Single replacements in a minibinder against a Pseudomonas CHY-type domain-containing protein

The target was a CHY-type domain-containing protein from Pseudomonas.

Target sequence: MQKLNATPLWQCSECNKVHDDEDGARECCMPEIYEIWQCPECKKVHDEEHQAHACCEQLVRCPNCLRDHGAGSLMAFAIRVAGHCSQCNPFFSIEHTLQIEDQFAEFTGDSRRLNS

Starting binder sequence: NSEERRILEERLRDRVARFFALIKKQASLDFSDGELKILLDAIENFKAELKRLIKIVESEEIKSYFKSVAEELEAIYIKLNQ

Predicted starting complex, target first:
Amino acid sequence: MQKLNATPLWQCSECNKVHDDEDGARECCMPEIYEIWQCPECKKVHDEEHQAHACCEQLVRCPNCLRDHGAGSLMAFAIRVAGHCSQCNPFFSIEHTLQIEDQFAEFTGDSRRLNS
Amino acid sequence: NSEERRILEERLRDRVARFFALIKKQASLDFSDGELKILLDAIENFKAELKRLIKIVESEEIKSYFKSVAEELEAIYIKLNQ
């Protein structure tokens, strides 16, 4: 003879999923909000900005020399801030140098210096 | 605050020094006419930028350094245009 005991279960009111502990049900549909990034070409979503820029091998073309650079590279930031890459023109104003290096460091968590 | 300003001014001095070293290295090389124009434009822009920085930097030591760099840039510019 099988002996049966009643066991409490917990149901999420949002999706009706049943959990074997109360905390699981409370957290079931509670949103965790965080920043995500969408690739501009294919619209896929990524956890990191650099992944979205590299998703379809996104390139930034230097308007001065037409060389292609990865969208998350230091040179891509140089092009966005100063309008040229260091391959065709290695000279950046002090203001632009600070902006490029600071933006790259914030984006990647890595510090690189121009013309190093 | 004064520490934040000191750090900023030291960052500015470092970037000026590195850019000046790049200018001196490039000025010692042979150039095409296109490369020379790029260098001369960079020197003019750098001199203008130094003039602005000299007005806003509080450290007299850093201000004096920027003035000396500006003087050397003028000499390099004149030599390259001859």
């Amino acid at each position: 003879m099988q002996k049966l005991n009643a066991t409490p279960l917990w149901q999420c009111s949002e999706c009706n999923k049943v959990h074997d502990d109360e905390d699981g049900a409370r957290e079931c549909c509670m949103p965790e909000i965080y920043e995500i990034w969408q690739c501009p070409e294919c619209k896929k979503v990524h956890d990191e900005e650099h992944q979205a820029h590299a998703c379809c091998e996104q390139l930034v073309r230097c308007p001065n020399c037409l060389r292609d650079h990865g969208a998350g590279s230091l040179m891509a930031f140089a092009i966005r801030v100063a309008g040229h890459c260091s391959q065709c023109n290695p000279f950046f104003s002090i203001e632009h140098t600070l902006q490029i290096e600071d933006q790259f460091a914030e984006f990647t968590g890595d510090s690189r210096r121009l013309n190093s | 605050n004064s520490e934040e300003r000191r750090i900023l001014e030291e960052r500015l001095r470092d970037r000026v020094a590195r850019f000046f070293a790049l200018i001196k290295k490039q000025a010692s090389l042979d150039f095409s006419d296109g490369e020379l124009k790029i260098l001369l434009d960079a020197i003019e822009n750098f001199k203008a930028e130094l003039k602005r920085l000299i007005k806003i930097v509080e450290s007299e030591e850093i201000k004096s350094y920027f003035k000396s760099v500006a003087e050397e840039l003028e000499a390099i510019y004149i030599k390259l245009n001859q």

The structures and binding effects described here all came from computer prediction, and none was measured.

1. The first variant put methionine in place of Leu22, a residue in the binder's first helix that rested against the target's Pro90 and Phe91. Predicted affinity fell below that of the starting design, and methionine could not be placed reliably at the interface. Its flexible, unbranched chain may have fitted these two rings less snugly than leucine did.

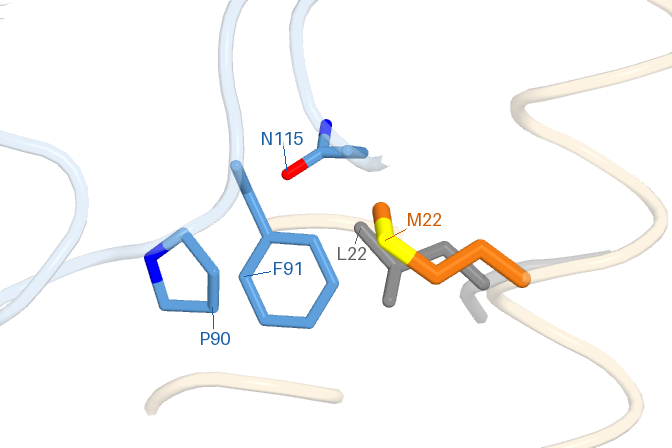
Methionine (orange) in place of Leu22 (gray), with the target's Pro90, Phe91 and Asn115 in blue. These views use one predicted model apiece and draw its polar contacts as dashes; only those that persist from model to model count as bonds in the text.

2. Leucine went in place of the binder's Arg11, which formed a salt bridge from the first helix to the target's Asp102. The variant was a far poorer predicted binder, with an uncertain binding position. Leucine cannot pair with a carboxylate, so losing the bridge was the likely cost.

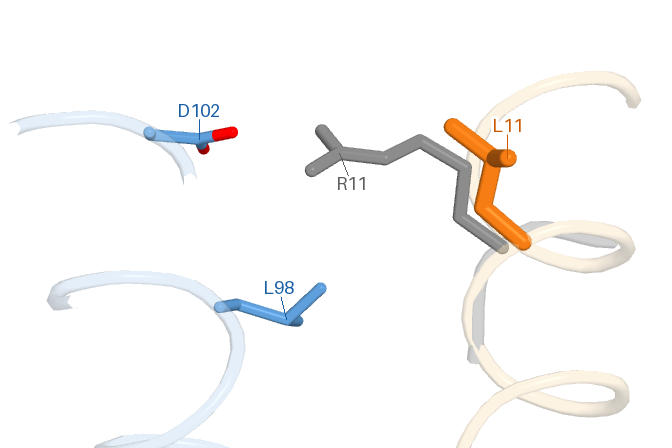
Leucine in place of Arg11, laid onto the earlier design's pose near the target's Leu98 and Asp102.

3. On the binder's second helix, alanine was tried in place of Ile38, which touched the target's Asn89 and Phe91. This variant ranked lower, and its placement on the target was unclear. A lone methyl group probably covered too little of that loop.

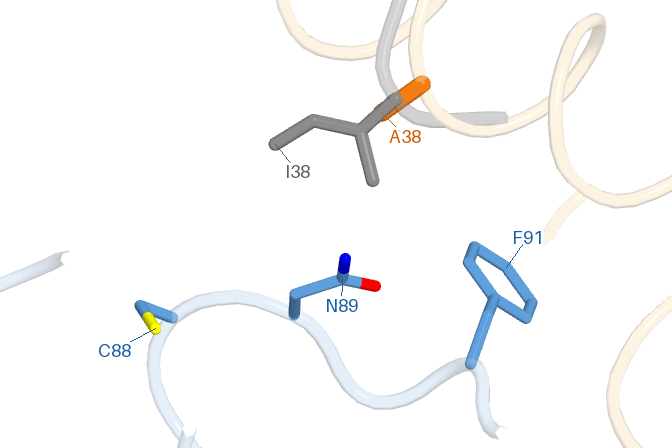
Alanine in place of Ile38, beside the target's Cys88, Asn89 and Phe91.

4. Valine in place of Ile38 took just one carbon from the same binder side chain facing Asn89 and Phe91. The variant was predicted to bind worse. Valine still met Phe91 but no longer reached Asn89, suggesting that isoleucine's full length mattered.

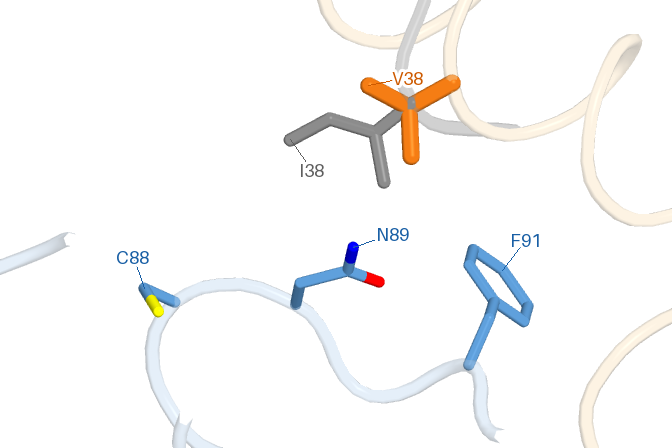
Valine in place of Ile38, beside the target's Cys88, Asn89 and Phe91.

5. Aspartate was put in place of Arg15 in the binder's first helix. The arginine lay along the target's Ile94, Thr97 and Leu98 and formed a salt bridge with Glu101, while sitting near the like charge of Arg113. Predicted affinity fell sharply, and no dependable binding arrangement emerged. Aspartate was probably too short to keep the nonpolar contacts or to make up for the lost bridge.

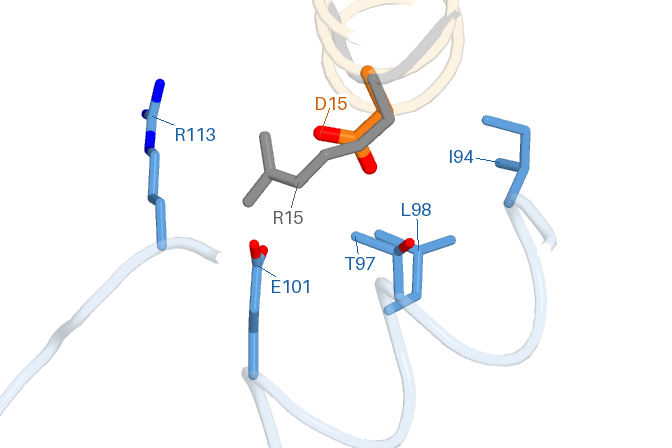
Aspartate in place of Arg15, laid onto the earlier design's pose by the target's Ile94, Thr97, Leu98, Glu101 and Arg113.

6. Arginine went in place of Leu8, a first-helix binder residue with no consistent hold on the target. The result was a better predicted binder and became the current lead. Arg8 had no lasting contact either, although the binder's Arg15 now leaned on the target's Glu101 and its Arg18 lost a salt bridge to that residue. These shifts did not clearly explain the gain.

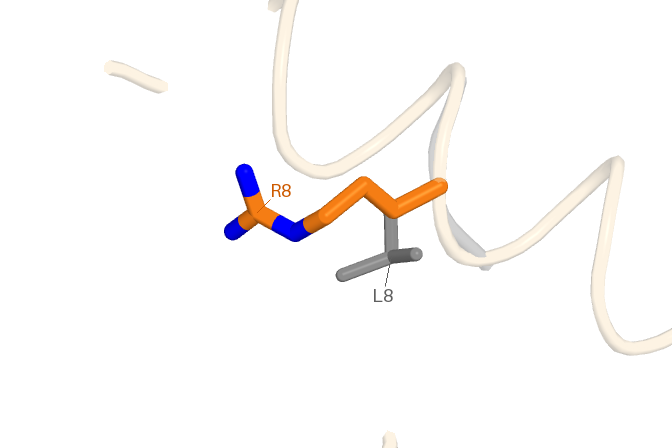
Arginine in place of Leu8, with no target residue close enough to be drawn.

7. Glutamate was tried in place of the binder's Arg15, which in the current lead touched the target's Ile94, Thr97, Leu98, Glu101 and Arg113, attracted by Glu101 and repelled by Arg113. Predicted affinity was about the same, so the lead stood. Glu15 kept the Ile94 contact and swapped the charge relationships, bridging to Arg113 while sitting near Glu101. Elsewhere in the binder, Arg11 gained contact with Leu98 and Leu22 lost Pro90. Either charge could apparently find a partner here, given a side chain longer than aspartate.

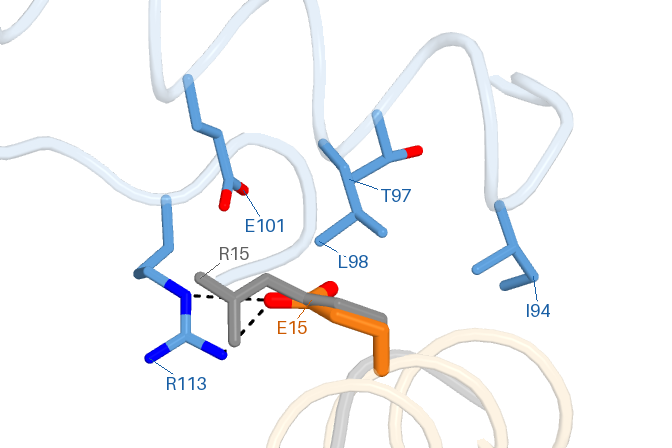
Glutamate in place of Arg15, among the target's Ile94, Thr97, Leu98, Glu101 and Arg113.

8. This variant carried valine in place of the binder's Leu22, which now touched the target's Asn115 as well as Pro90 and Phe91. It was predicted to bind much worse, and the model could not settle on how it sat. Valine is shorter and branches next to the backbone, so it may have failed to span this patch and suited the helix less well.

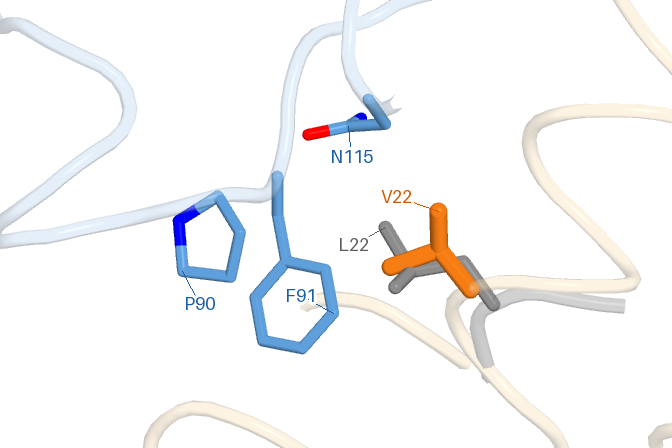
Valine in place of Leu22, near the target's Pro90, Phe91 and Asn115.

9. Asparagine in place of Asp14 removed a charge from the binder's first helix, where the aspartate had formed a salt bridge with the target's Arg113. Predicted affinity was lower. Asn14 made no regular contact, though the binder's Arg18 regained its bridge to Glu101. Since the two side chains are similar in size, the missing negative charge was the likely cause.

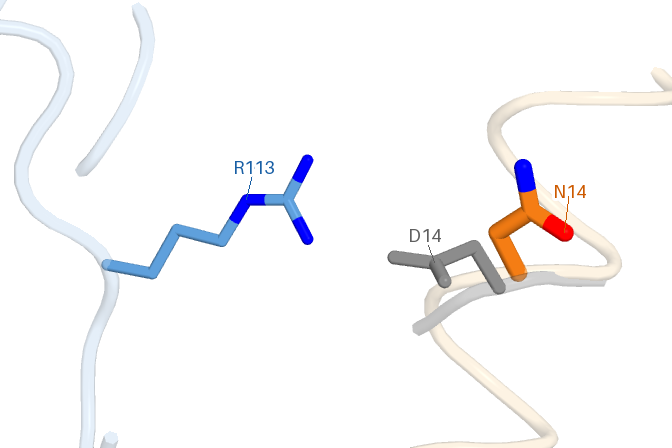
Asparagine in place of Asp14, near the target's Arg113.

10. Serine went in place of Leu22, the binder residue lying against the target's Pro90, Phe91 and Asn115. The variant ranked far lower and had no well-defined position on the target. A small polar group offers little to two nonpolar rings. Together with methionine and valine, this suggested that leucine's shape counted as well as its hydrophobicity.

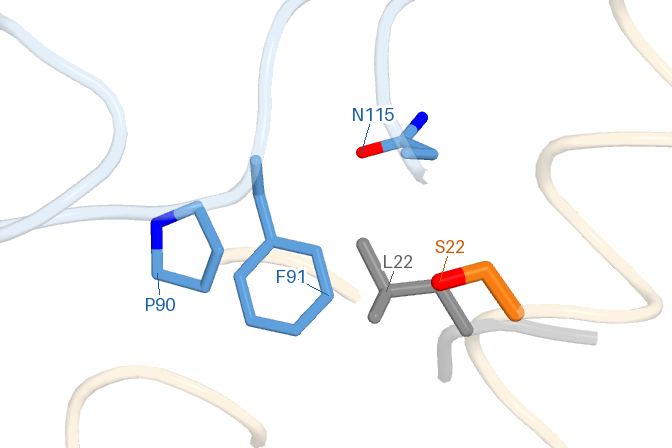
Serine in place of Leu22, near the target's Pro90, Phe91 and Asn115.

11. Methionine was put in place of Leu12, a first-helix binder residue that only grazed the target's Ile94 and Leu98. Predicted affinity fell steeply. Met12 had no persistent contact, the binder's Arg15 stopped leaning on Glu101, and its Arg18 again bridged to Glu101. Such modest changes did not account for so large a drop.

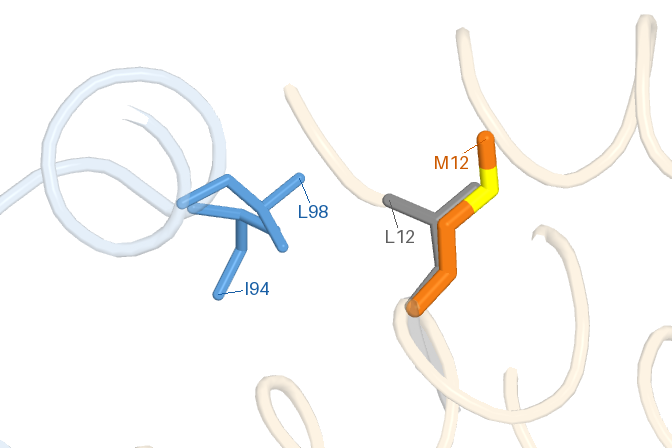
Methionine in place of Leu12, near the target's Ile94 and Leu98.

12. Arginine was tried in place of Ala42, which sat against the target's Phe91 from the binder's second helix. This was a much poorer predicted binder, and its docking was uncertain. The binder's Phe19, Leu22, Ile23, Gln26, Ile38 and Leu39 also surrounded Phe91 in the current lead, so a long, charged side chain probably crowded the pocket.

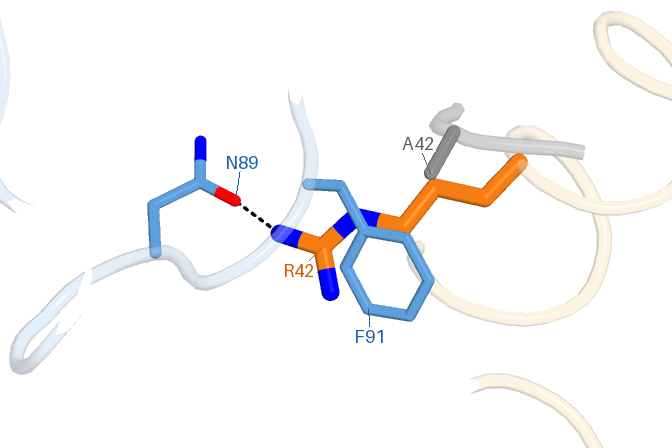
Arginine in place of Ala42, beside the target's Asn89 and Phe91.

13. Glutamate in place of Arg11 reversed the charge of the binder residue paired with the target's Asp102. The variant was predicted to bind far worse. Glu11 found no stable partner, the binder's Asp14 lost its bridge to Arg113, and its Arg15 no longer rested on Glu101. Both replacements at position 11 thus pointed to a need for positive charge opposite this acidic stretch.

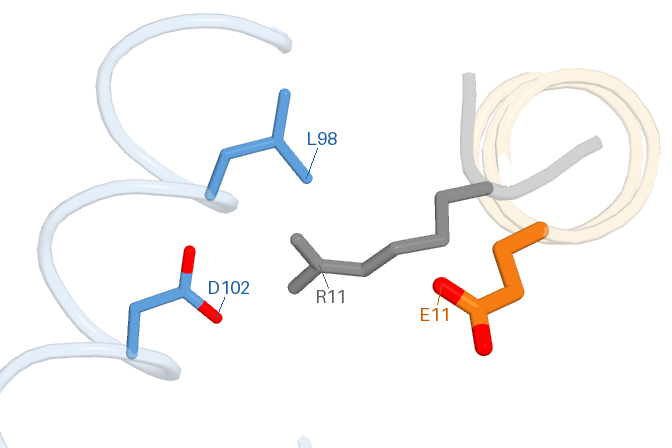
Glutamate in place of Arg11, near the target's Leu98 and Asp102.

14. Aspartate went in place of Arg18, which lay against the target's Arg113 from the binder's first helix, bringing two positive charges together. Predicted affinity rose, and this variant, still carrying Arg8, became the current lead. Asp18 formed a salt bridge with Arg113 and touched Asn115, while the binder's Arg11 added contact with Leu98 and a bridge to Glu101. The binder's Asp14 gave up Arg113, and its Leu22 gave up Asn115. Turning a repulsion into an attraction probably outweighed those losses.

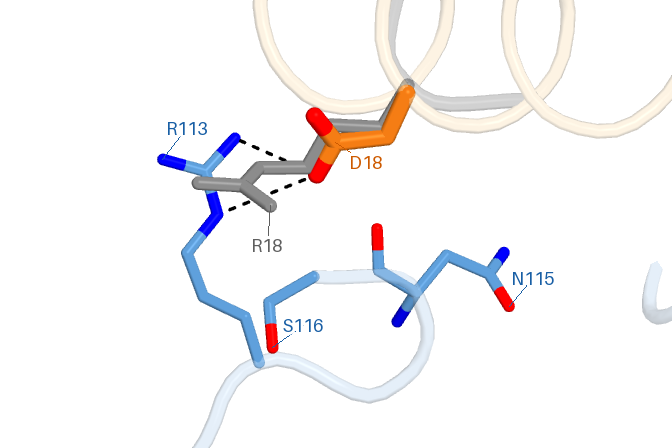
Aspartate in place of Arg18, by the target's Arg113, Asn115 and Ser116.

15. Leucine was put in place of Val16, a residue of the binder's first helix that touched the target's Ile94. The variant ranked below the current lead. Leu16 still met Ile94, but the binder's Arg11 lost its bridge to Glu101. The extra bulk may have nudged the helix without adding a useful contact.

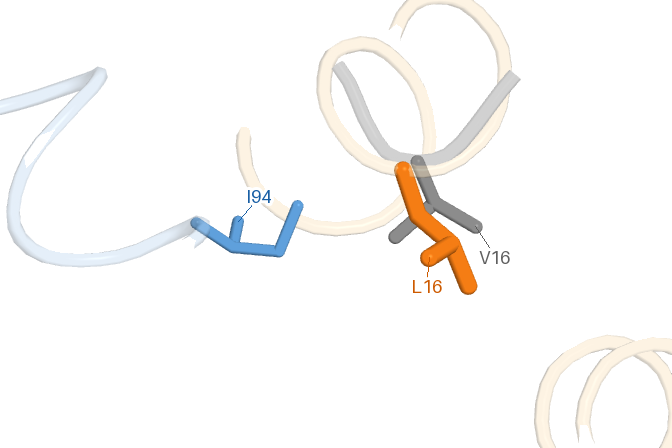
Leucine in place of Val16, beside the target's Ile94.

16. Isoleucine was tried in place of Glu49 on the binder's second helix. The glutamate lay against the target's Ser93 and Ile94 and hydrogen-bonded to the backbone of Ile94 and Glu95. Predicted affinity was much lower. Ile49 still touched Ser93 and Ile94 but could not make the hydrogen bonds. The binder's Val16, Phe19 and Leu22 lost contact with Ile94, Phe92 and Pro90, respectively, although its Asp14 gained a backbone hydrogen bond with Arg113. Glutamate had probably anchored the binder by capping exposed backbone NH groups at the start of a target helix.

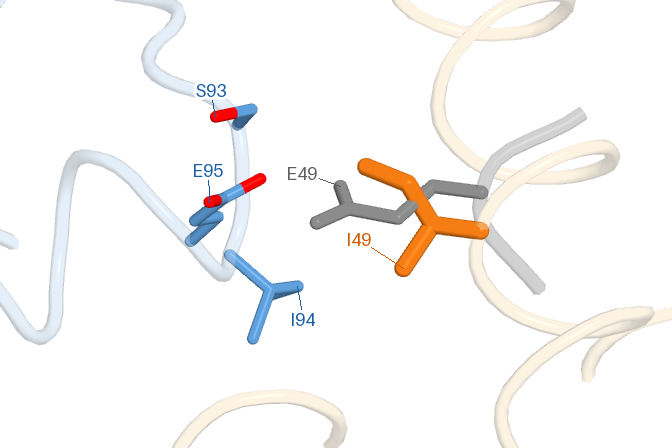
Isoleucine in place of Glu49, by the target's Ser93, Ile94 and Glu95.

17. Tyrosine in place of Val16 brought an aromatic ring to the binder position touching the target's Ile94. The variant was a far poorer predicted binder, with no trustworthy picture of the bound state. Leucine had already cost something here, and the greater loss with a bigger side chain suggested that space was tight.

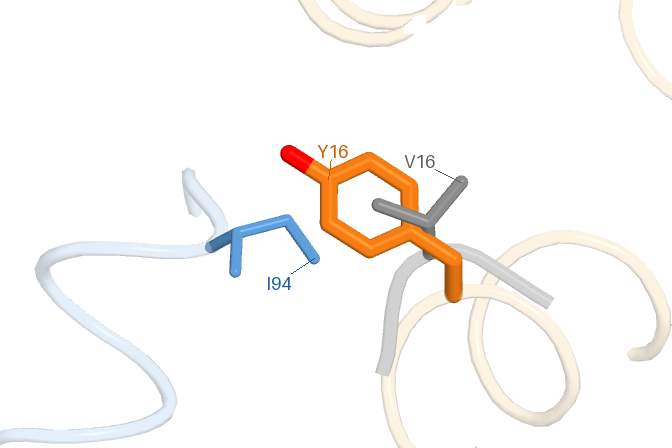
Tyrosine in place of Val16, beside the target's Ile94.

18. Lysine went in place of Glu58, a binder loop residue that made no sustained contact with the target. Predicted affinity was essentially unchanged, and the replacement was not kept. Lys58 did not engage the target either, which likely explained why reversing the charge mattered so little.

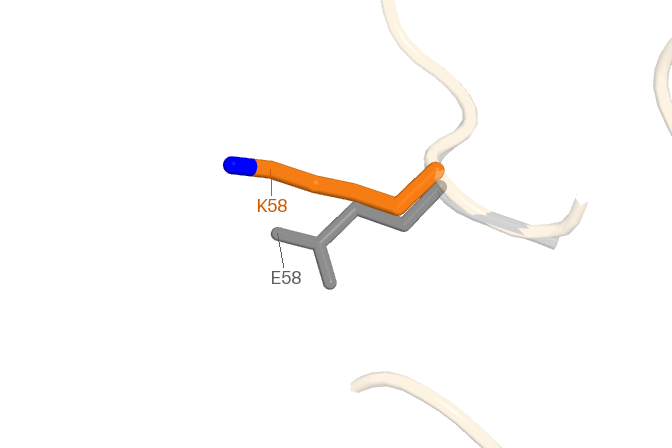
Lysine in place of Glu58, with no target residue close enough to be drawn.

The best design overall was the variant from trial 14, with arginine in place of Leu8 and aspartate in place of Arg18. It was predicted to bind far better than the starting design, and its interface was modelled with confidence.

Its sequence: NSEERRIREERLRDRVADFFALIKKQASLDFSDGELKILLDAIENFKAELKRLIKIVESEEIKSYFKSVAEELEAIYIKLNQ

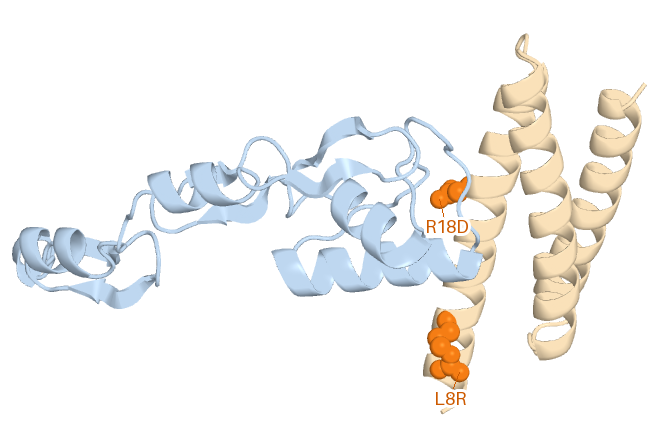
The final complex, with the target in pale blue, the binder in pale orange and the changed side chains, Arg8 and Asp18, as orange spheres.

The predictions favored a close, mostly nonpolar fit around the target's Phe91 and Ile94. Around Phe91, that meant leucine at binder position 22, isoleucine at 38 and a small alanine at 42, alongside the untested Phe19, Ile23, Gln26 and Leu39. Around Ile94, it meant a compact valine at 16, supported by Phe19 and the untested Phe46, with glutamate at 49 to hydrogen-bond to the target's backbone.

Beside this core, the predictions favored matched charges: arginine at binder position 11 for the target's Glu101 and Asp102, and aspartate at 18 for its Arg113, which Asp14 had served earlier. Position 15 accepted a long side chain of either charge. Arginine at 8 and leucine at 12 were also preferred, for reasons the contacts left unclear. The changes to avoid were shortening residue 15, 22 or 38, enlarging 16 or 42, putting methionine at 12 or 22, and removing the charged groups at 11 and 49.